An aspartate on a loop of the oligophrenin-1 Rho-GAP domain marks the site considered here, placing a negative charge beside a helical stretch of hydrophobic side chains. The binder is a nanobody. All structures and effects on binding are computed estimates that have not been tested in the laboratory.

Target sequence: MELNEVGFKFVRKCINIIETKGIKTEGLYRTVGSNIQVQKLLNAFFDPKCPGDVDFHNSDWDIKTITSSLKFYLRNLSEPVMTYRLHKELVSAAKSDNLDYRLGAIHSLVYKLPEKNREMLELLIRHLVNVCEHSKENLMTPSNMGVIFGPTLMRAQEDTVAAMMNIKFQNIVVEILIEHFGKIY

Starting nanobody: EVQLVESGGRLVRTGGSLRLSCAASGRTSGVKAMGWFRQAPGKEREVVAAIRLISGTTWHADFVKGRFTISRDNAKNTVYLQMNSLKPEDTAVYYCAAGSGFQALKLQAYWGQGTQVTVSS

This is the structural model for those sequences.
């Protein structure tokens, strides 16, 4: 999976249907769709012969298949949206107890992302803000989204136990991005 | 789909030993790491030990300080936790986890149902 034009089209289409038909779904993004259905959707959308030729609005794809497919695309990028290069600095920023320092450091690191990565991150975090605005219905909070999207948007390049133990700080980064979206973007 | 079946949990005295087993079955081709987690009453689930199935590289949490040893038998698709010098603090439900790597053990693991270990004083 690559961060390219077909990938951006996929993410935009997923967000559109989730926000129009699924935003009030209880446990949005937390509930997991069928792996078989997720692979069917991904194979159809990323077909080299007909890339992006899938109609989400007039299809029978349920919301949990769409949210699971979006997470799968992001998790299977050759490099995570927030990049390997910035991973250590992002985790280090999240470890600080000083809230103003954390926000400033994370804000600065967002501006160090390549342009495509920063655009994708903005698209995703804006969507997650919208999801959290419906928390009374869907029961999803910035903390819940951080747990789900932290490891979805960030991944240590070396797969070590230290990387596993640091996953909670990836969650904190995403929670901060959601809570302070207007200040960062 | 991967199924994990833990066994070997029981009541033992302080200072005693146990060996836990976790047999993996199903579509295991993507499973490259396994680990043991534990959850005591009122506490969060915590990682105890982990192993890379191909290389055999192991890791153990500091709180088990050479008392516990994770190992594998790839021919049987099974991992073990040898637990020595058991303390009452080791009382917990022990869960086996399997995934594509160490990070996946926390994120996208297959889990067993757990096996109870109780250490009496």
């Amino acid at each position: 999976m690559e961060l390219n034009e077909v990938g951006f089209k996929f993410v935009r289409k997923c967000i559109n249907i989730i926000e129009t038909k699924g935003i009030k779904t209880e446990g949005l993004y937390r509930t997991v769709g069928s792996n078989i259905q997720v692979q069917k959707l991904l194979n159809a959308f990323f077909d080299p012969k007909c890339p992006g030729d899938v109609d989400f609005h007039n299809s029978d794809w349920d919301i949990k298949t769409i949210t699971s497919s979006l997470k799968f695309y992001l998790r299977n990028l050759s490099e995570p949206v927030m990049t390997y290069r910035l991973h250590k600095e992002l985790v280090s920023a999240a470890k600080s107890d000083n809230l103003d320092y954390r926000l400033g450091a994370i804000h600065s690191l967002v501006y160090k992302l390549p342009e495509k990565n920063r655009e994708m991150l903005e698209l995703l975090i804006r969507h997650l803000v919208n999801v959290c605005e419906h928390s009374k219905e869907n029961l999803m909070t910035p903390s819940n989204m951080g747990v789900i999207f932290g490891p979805t948007l960030m991944r240590a390049q070396e797969d070590t136990v230290a990387a596993m133990m640091n996953i909670k700080f990836q969650n904190i980064v995403v929670e901060i991005l959601i809570e302070h979206f207007g200040k960062i973007y | 789909e991967v199924q994990l079946v833990e066994s070997g949990g029981r009541l033992v005295r302080t200072g005693g030993s146990l060996r836990l087993s976790c047999a993996a079955s199903g579509r295991t081709s993507g499973v490259k790491a396994m680990g043991w987690f534990r959850q005591a009453p009122g506490k969060e689930r915590e990682v105890v030990a982990a192993i890379r199935l191909i290389s055999g590289t192991t890791w153990h949490a500091d709180f088990v300080k050479g008392r516990f040893t994770i190992s594998r038998d790839n021919a049987k698709n099974t991992v073990y936790l040898q637990m020595n010098s058991l303390k009452p603090e080791d009382t917990a439900v022990y869960y086996c986890a399997a995934g594509s790597g160490f990070q996946a053990l926390k994120l996208q693991a297959y889990w067993g149902q757990g096996t109870q270990v109780t250490v009496s004083s």

Numbering is sequential along each chain and follows no antibody scheme. At the start, the target's Asp159 forms a salt bridge with Arg52 in the nanobody's CDR2, and hydrogen bonds with Phe102 and Gln103 in CDR3. Mutations are always in the nanobody, and each variant is built on the running best.

## Variant 1: Phe102 and Gln103

Introduced into the starting design, tyrosine in place of Phe102 and threonine in place of Gln103 produce a large loss in predicted binding. Besides bonding to Asp159, the original pair touches the target's Thr160, Val161 and Ala163. The variant cannot be placed reliably on the target, so its contacts offer no explanation, and neither mutation can be blamed alone.

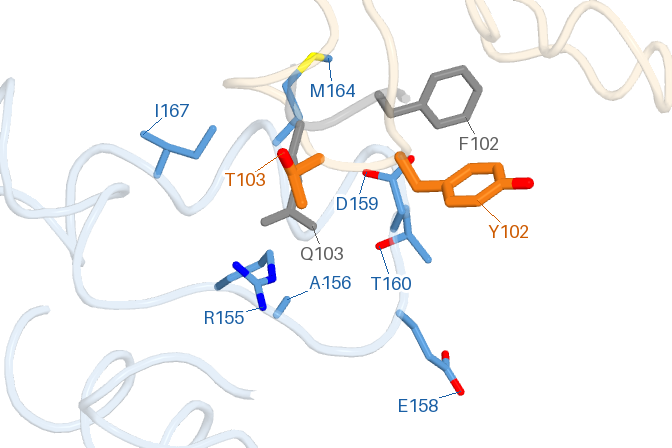
Tyr102 and Thr103, overlaid on the earlier pose near target Asp159 and Thr160, with old side chains gray, new ones orange and target residues blue. Throughout, dashed lines are the polar contacts of just the one model drawn; the discussion ignores those that don't recur across predictions.

## Variant 2: Gln103

Asparagine in place of Gln103: a much worse predicted binder. Glutamine hydrogen-bonds to the target's Asp159 and to the backbone of its Ala156. Asparagine keeps the amide but holds it one carbon closer to the main chain, perhaps in an unsuitable geometry, although there is no dependable modeled complex to check.

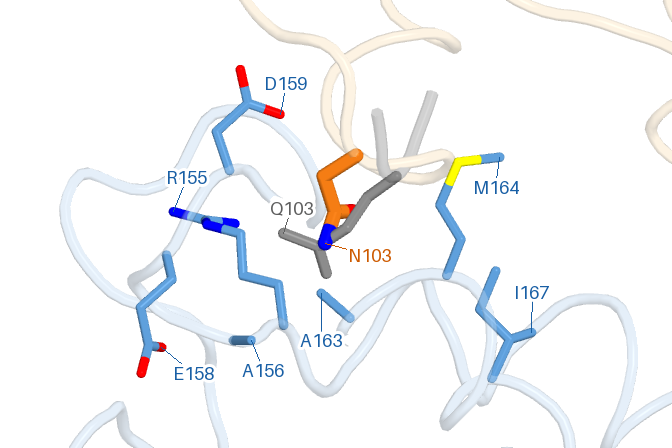
Asparagine in place of Gln103, near target Ala156, Asp159 and Ala163.

## Variant 3: Met34

With serine in place of Met34, modeled binding moves upward. Neither residue at this CDR1 position keeps a contact with the target, but the nanobody's Phe102 now also rests against target Asp159. The smaller side chain may act indirectly, by letting the binding loops settle differently. Ser34 is carried forward.

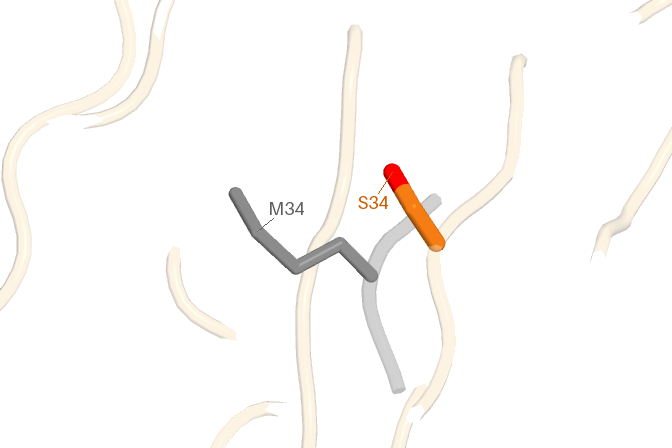
Serine in place of Met34, with no target residue close enough to draw.

## Variant 4: Gln103

Introduced into the running best, serine in place of Gln103 produces a steep loss in computed binding. Serine can form hydrogen bonds, but it has little surface to replace glutamine's contact with target Ala163. That reason is tentative, since the variant's position on the target is uncertain.

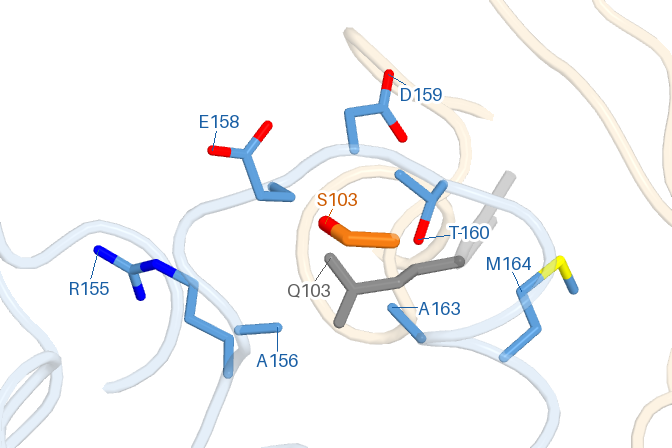
Serine in place of Gln103, near target Ala156, Asp159 and Ala163.

## Variant 5: Gln103 and Lys106

Arginine in place of Gln103, with leucine in place of Lys106: a worse binder, by prediction. Arginine reaches the target backbone at Pro151 and Met154, but gives up the side-chain hydrogen bond to Asp159 and the contact with Ala163. Leucine keeps lysine's contact with target Met164 and adds Ile167. The new contacts apparently fail to repay the lost ones, though the two mutations cannot be judged separately.

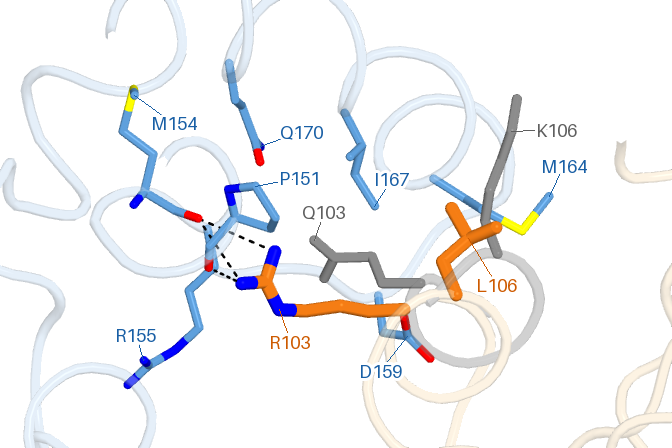
Arginine in place of Gln103 and leucine in place of Lys106, among target Pro151, Met154, Asp159, Met164 and Ile167.

## Variant 6: Trp59

Per the model, binding with methionine in place of Trp59 moves downward. This CDR2 tryptophan lies against Val161 and Met165 of the target helix. Methionine keeps Val161 but trades Met165 for Met164, and CDR3 contacts shift too, with Phe102 leaving target Thr160 for Met164. A flexible chain may brace the interface less well than a broad ring.

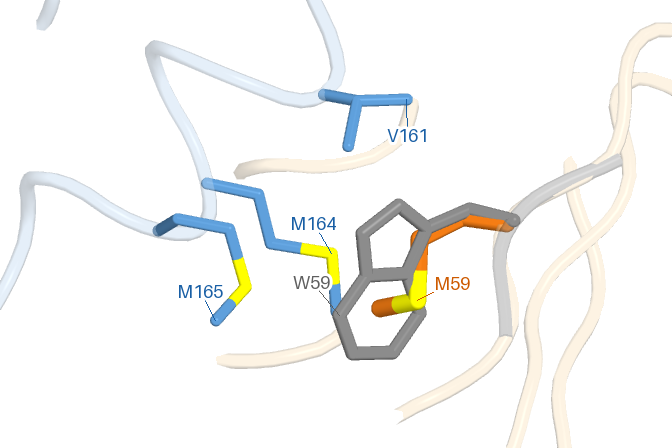
Methionine in place of Trp59, with the old binder overlaid on the new pose beside target Val161, Met164 and Met165.

## Variant 7: Trp59

Leucine in place of Trp59 produces a large loss in predicted binding. No trustworthy bound arrangement emerges. Taken with the methionine result, this suggests that hydrophobicity alone is insufficient, and that spanning target Val161 and Met165 calls for tryptophan's size and flat shape.

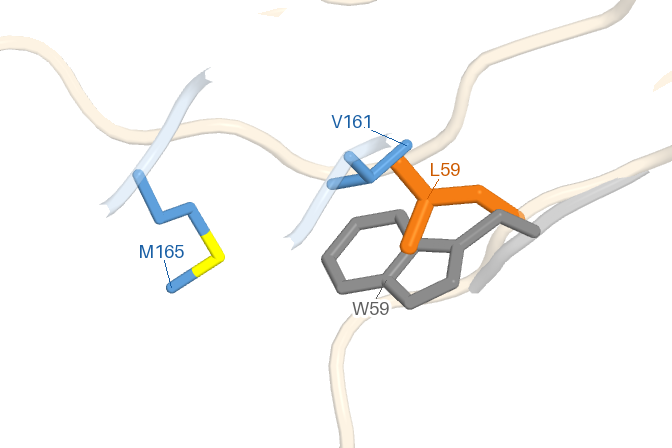
Leucine in place of Trp59, overlaid on the earlier pose beside target Val161 and Met165.

## Variant 8: Phe102

Proline in place of Phe102: a worse binder in the model. Proline still touches target Asp159, Thr160 and Val161, but the backbone hydrogen bond to Asp159 disappears, as fits a residue with no amide hydrogen. The nanobody also loses the Arg52 salt bridge and the contact of Leu107 with target Ile167. A looser hold on the aspartate probably contributes to the decline.

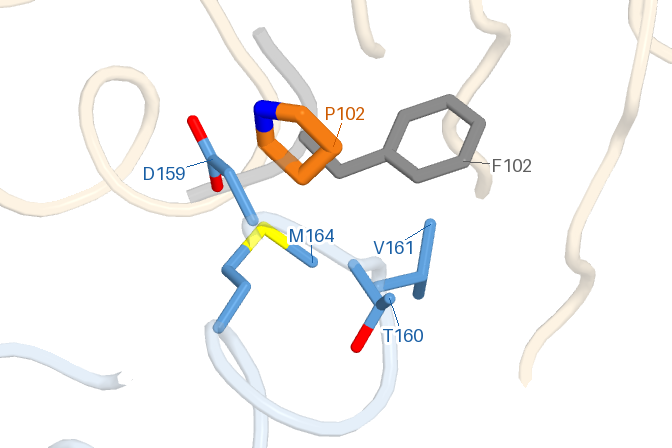
Proline in place of Phe102, beside target Asp159, Thr160 and Val161.

## Variant 9: Ala109

With glycine in place of Ala109, computed binding rises above that of the running best. This CDR3 position makes no lasting contact with the target before or after, so contacts do not explain the gain. Glycine's greater backbone freedom might help the loop adopt its bound shape. Gly109 joins Ser34 in the running best.

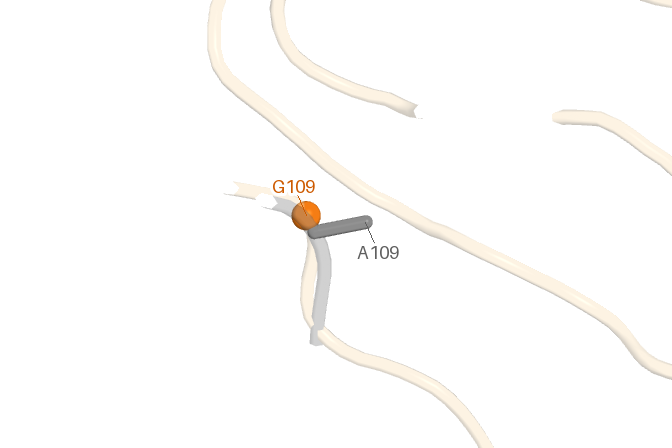
Glycine in place of Ala109, with no target residue within drawing range.

## Variant 10: Arg52 and Phe102

Introduced together, leucine in place of Arg52 and glycine in place of Phe102 produce a severe loss in expected binding. Leucine cannot pair with the charge of target Asp159, and glycine has no side chain to cover Thr160 and Val161. Either could matter, and the model finds no convincing placement for the variant.

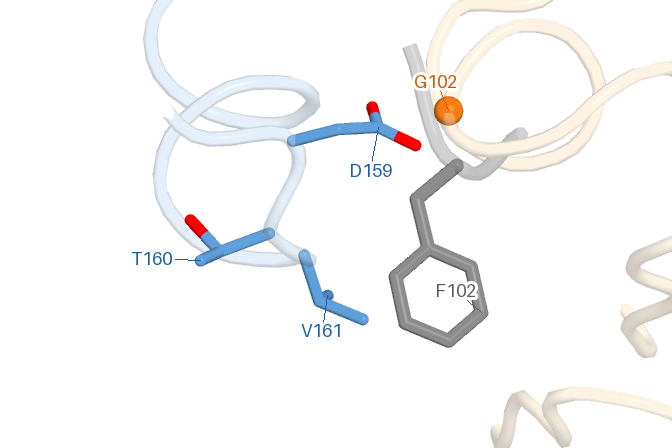
Glycine in place of Phe102, overlaid on the earlier pose near target Asp159, Thr160 and Val161.

## Variant 11: Phe102

Asparagine in place of Phe102: a far weaker predicted binder. Its bound position is unresolved, but a small polar amide is plausibly a poor substitute for a ring lying across target Asp159, Thr160 and the hydrophobic Val161.

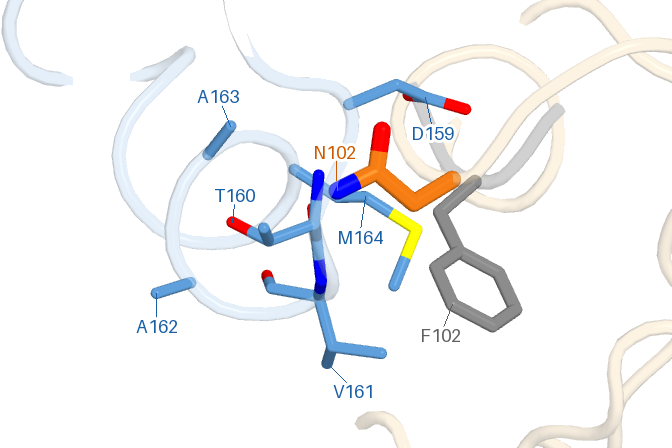
Asparagine in place of Phe102, overlaid on the earlier pose near target Asp159, Thr160 and Val161.

## Variant 12: Gln103 and Gln108

With threonine in place of Gln103 and glycine in place of Gln108, modeled binding moves upward. Threonine preserves the backbone and side-chain hydrogen bonds to target Asp159 and the contact with Ala163, and adds Met164. Its hydroxyl and methyl groups may suit this border between polar loop and hydrophobic helix. Position 108 has no persistent target contact in either design, while the nanobody's Lys106 loses touch with target Ile167.

Neither mutation can take sole credit, particularly as threonine was also part of the predicted loss in variant 1. Both are carried forward.

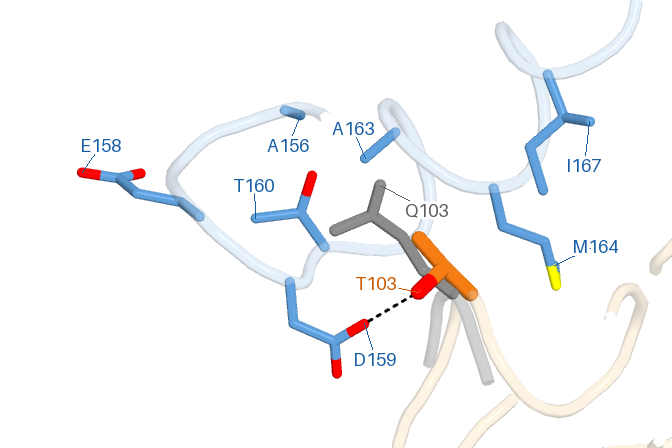
Threonine in place of Gln103, near target Asp159, Ala163 and Met164.

## Variant 13: Phe102

Introduced into the running best, tyrosine in place of Phe102 produces essentially no net change in predicted binding. It keeps the backbone hydrogen bond to target Asp159 and covers Thr160 and Val161, with no new contact from its hydroxyl. Phe102 stays.

The same Tyr102 and Thr103 pair fared far worse in variant 1, which lacked Ser34, Gly108 and Gly109. The effect of a mutation can evidently depend on residues that do not themselves hold the target.

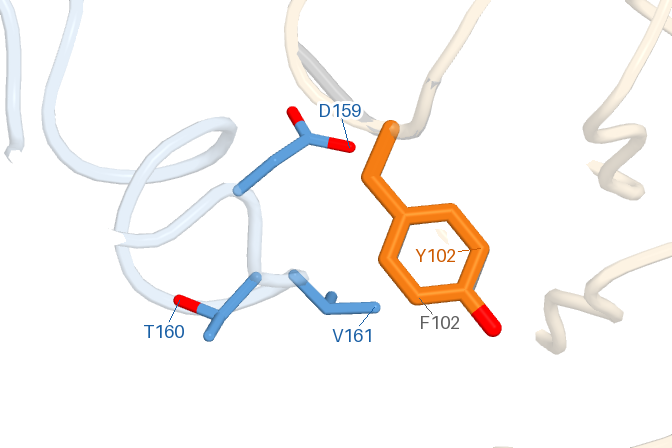
Tyrosine in place of Phe102, beside target Asp159, Thr160 and Val161.

## Variant 14: Phe102 and Lys106

Isoleucine in place of Phe102, with leucine in place of Lys106: a much poorer binder, as computed. The pair replaces the ring over target Thr160 and Val161 and the long side chain against Met164, and yields no reliable complex. Losing the ring would fit the other results at position 102, but the leucine may also contribute.

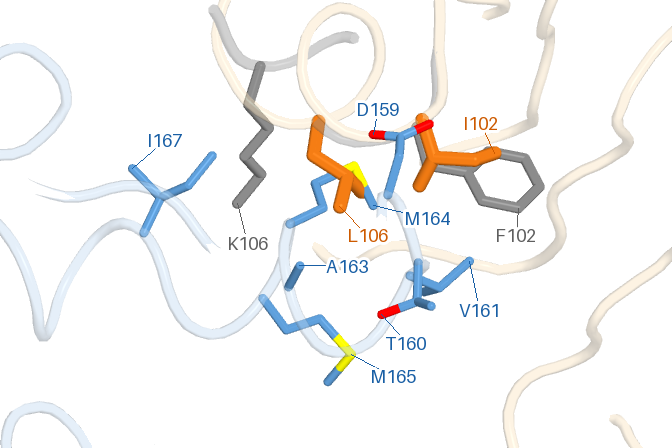
Isoleucine in place of Phe102 and leucine in place of Lys106, overlaid on the earlier pose near target Thr160, Val161, Met164 and Ile167.

## Variant 15: Arg52

Per the model, binding with tyrosine in place of Arg52 moves downward. Arginine holds target Asp159 through both a salt bridge and a hydrogen bond to its backbone, whereas the uncharged tyrosine only grazes it. Losing these interactions is the likely cause.

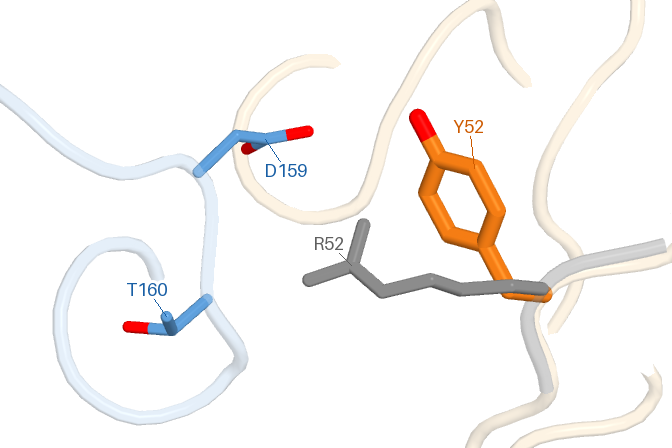
Tyrosine in place of Arg52, near target Asp159 and Thr160.

## The overall best

Variant 12 ranks highest, carrying Ser34, Thr103, Gly108 and Gly109. Its predicted binding is far better than that of the start, and its interface is modeled with moderate confidence.

Final nanobody: EVQLVESGGRLVRTGGSLRLSCAASGRTSGVKASGWFRQAPGKEREVVAAIRLISGTTWHADFVKGRFTISRDNAKNTVYLQMNSLKPEDTAVYYCAAGSGFTALKLGGYWGQGTQVTVSS

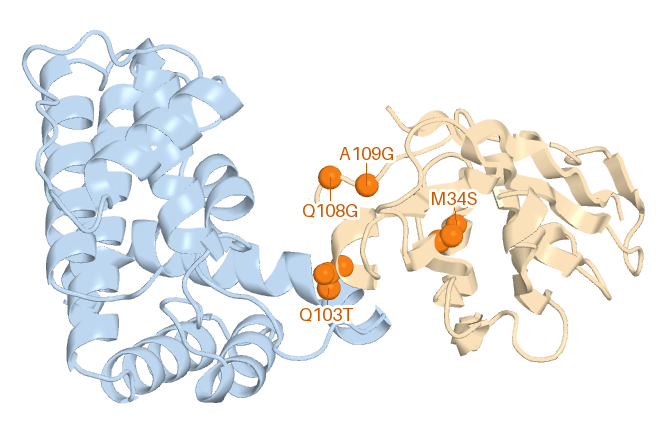
The final complex, with the target pale blue, the nanobody pale orange and the side chains that differ from the start as orange spheres.

## What this target wants

The predictions favor a binder that surrounds the target's Asp159, with arginine at position 52 and hydrogen bonds from the backbone of 102 and the backbone and side chain of 103. Position 102 does best with an aromatic ring over target Thr160 and Val161. Position 103 accepts glutamine or, in the final background, threonine.

Along the target helix, the favored design sets Trp59 against Val161 and Met165. The nanobody's Phe37, Val47, Leu105 and Lys106 gather around target Met164, and Leu107 meets target Pro151 and Ile167, although none of these five is varied alone. Away from direct contact, the predictions favor serine at 34 and glycine at 109, and possibly at 108.

They disfavor removing the charge at 52, replacing the rings at 59 or 102 with nonaromatic side chains, and putting asparagine, serine or perhaps arginine at 103.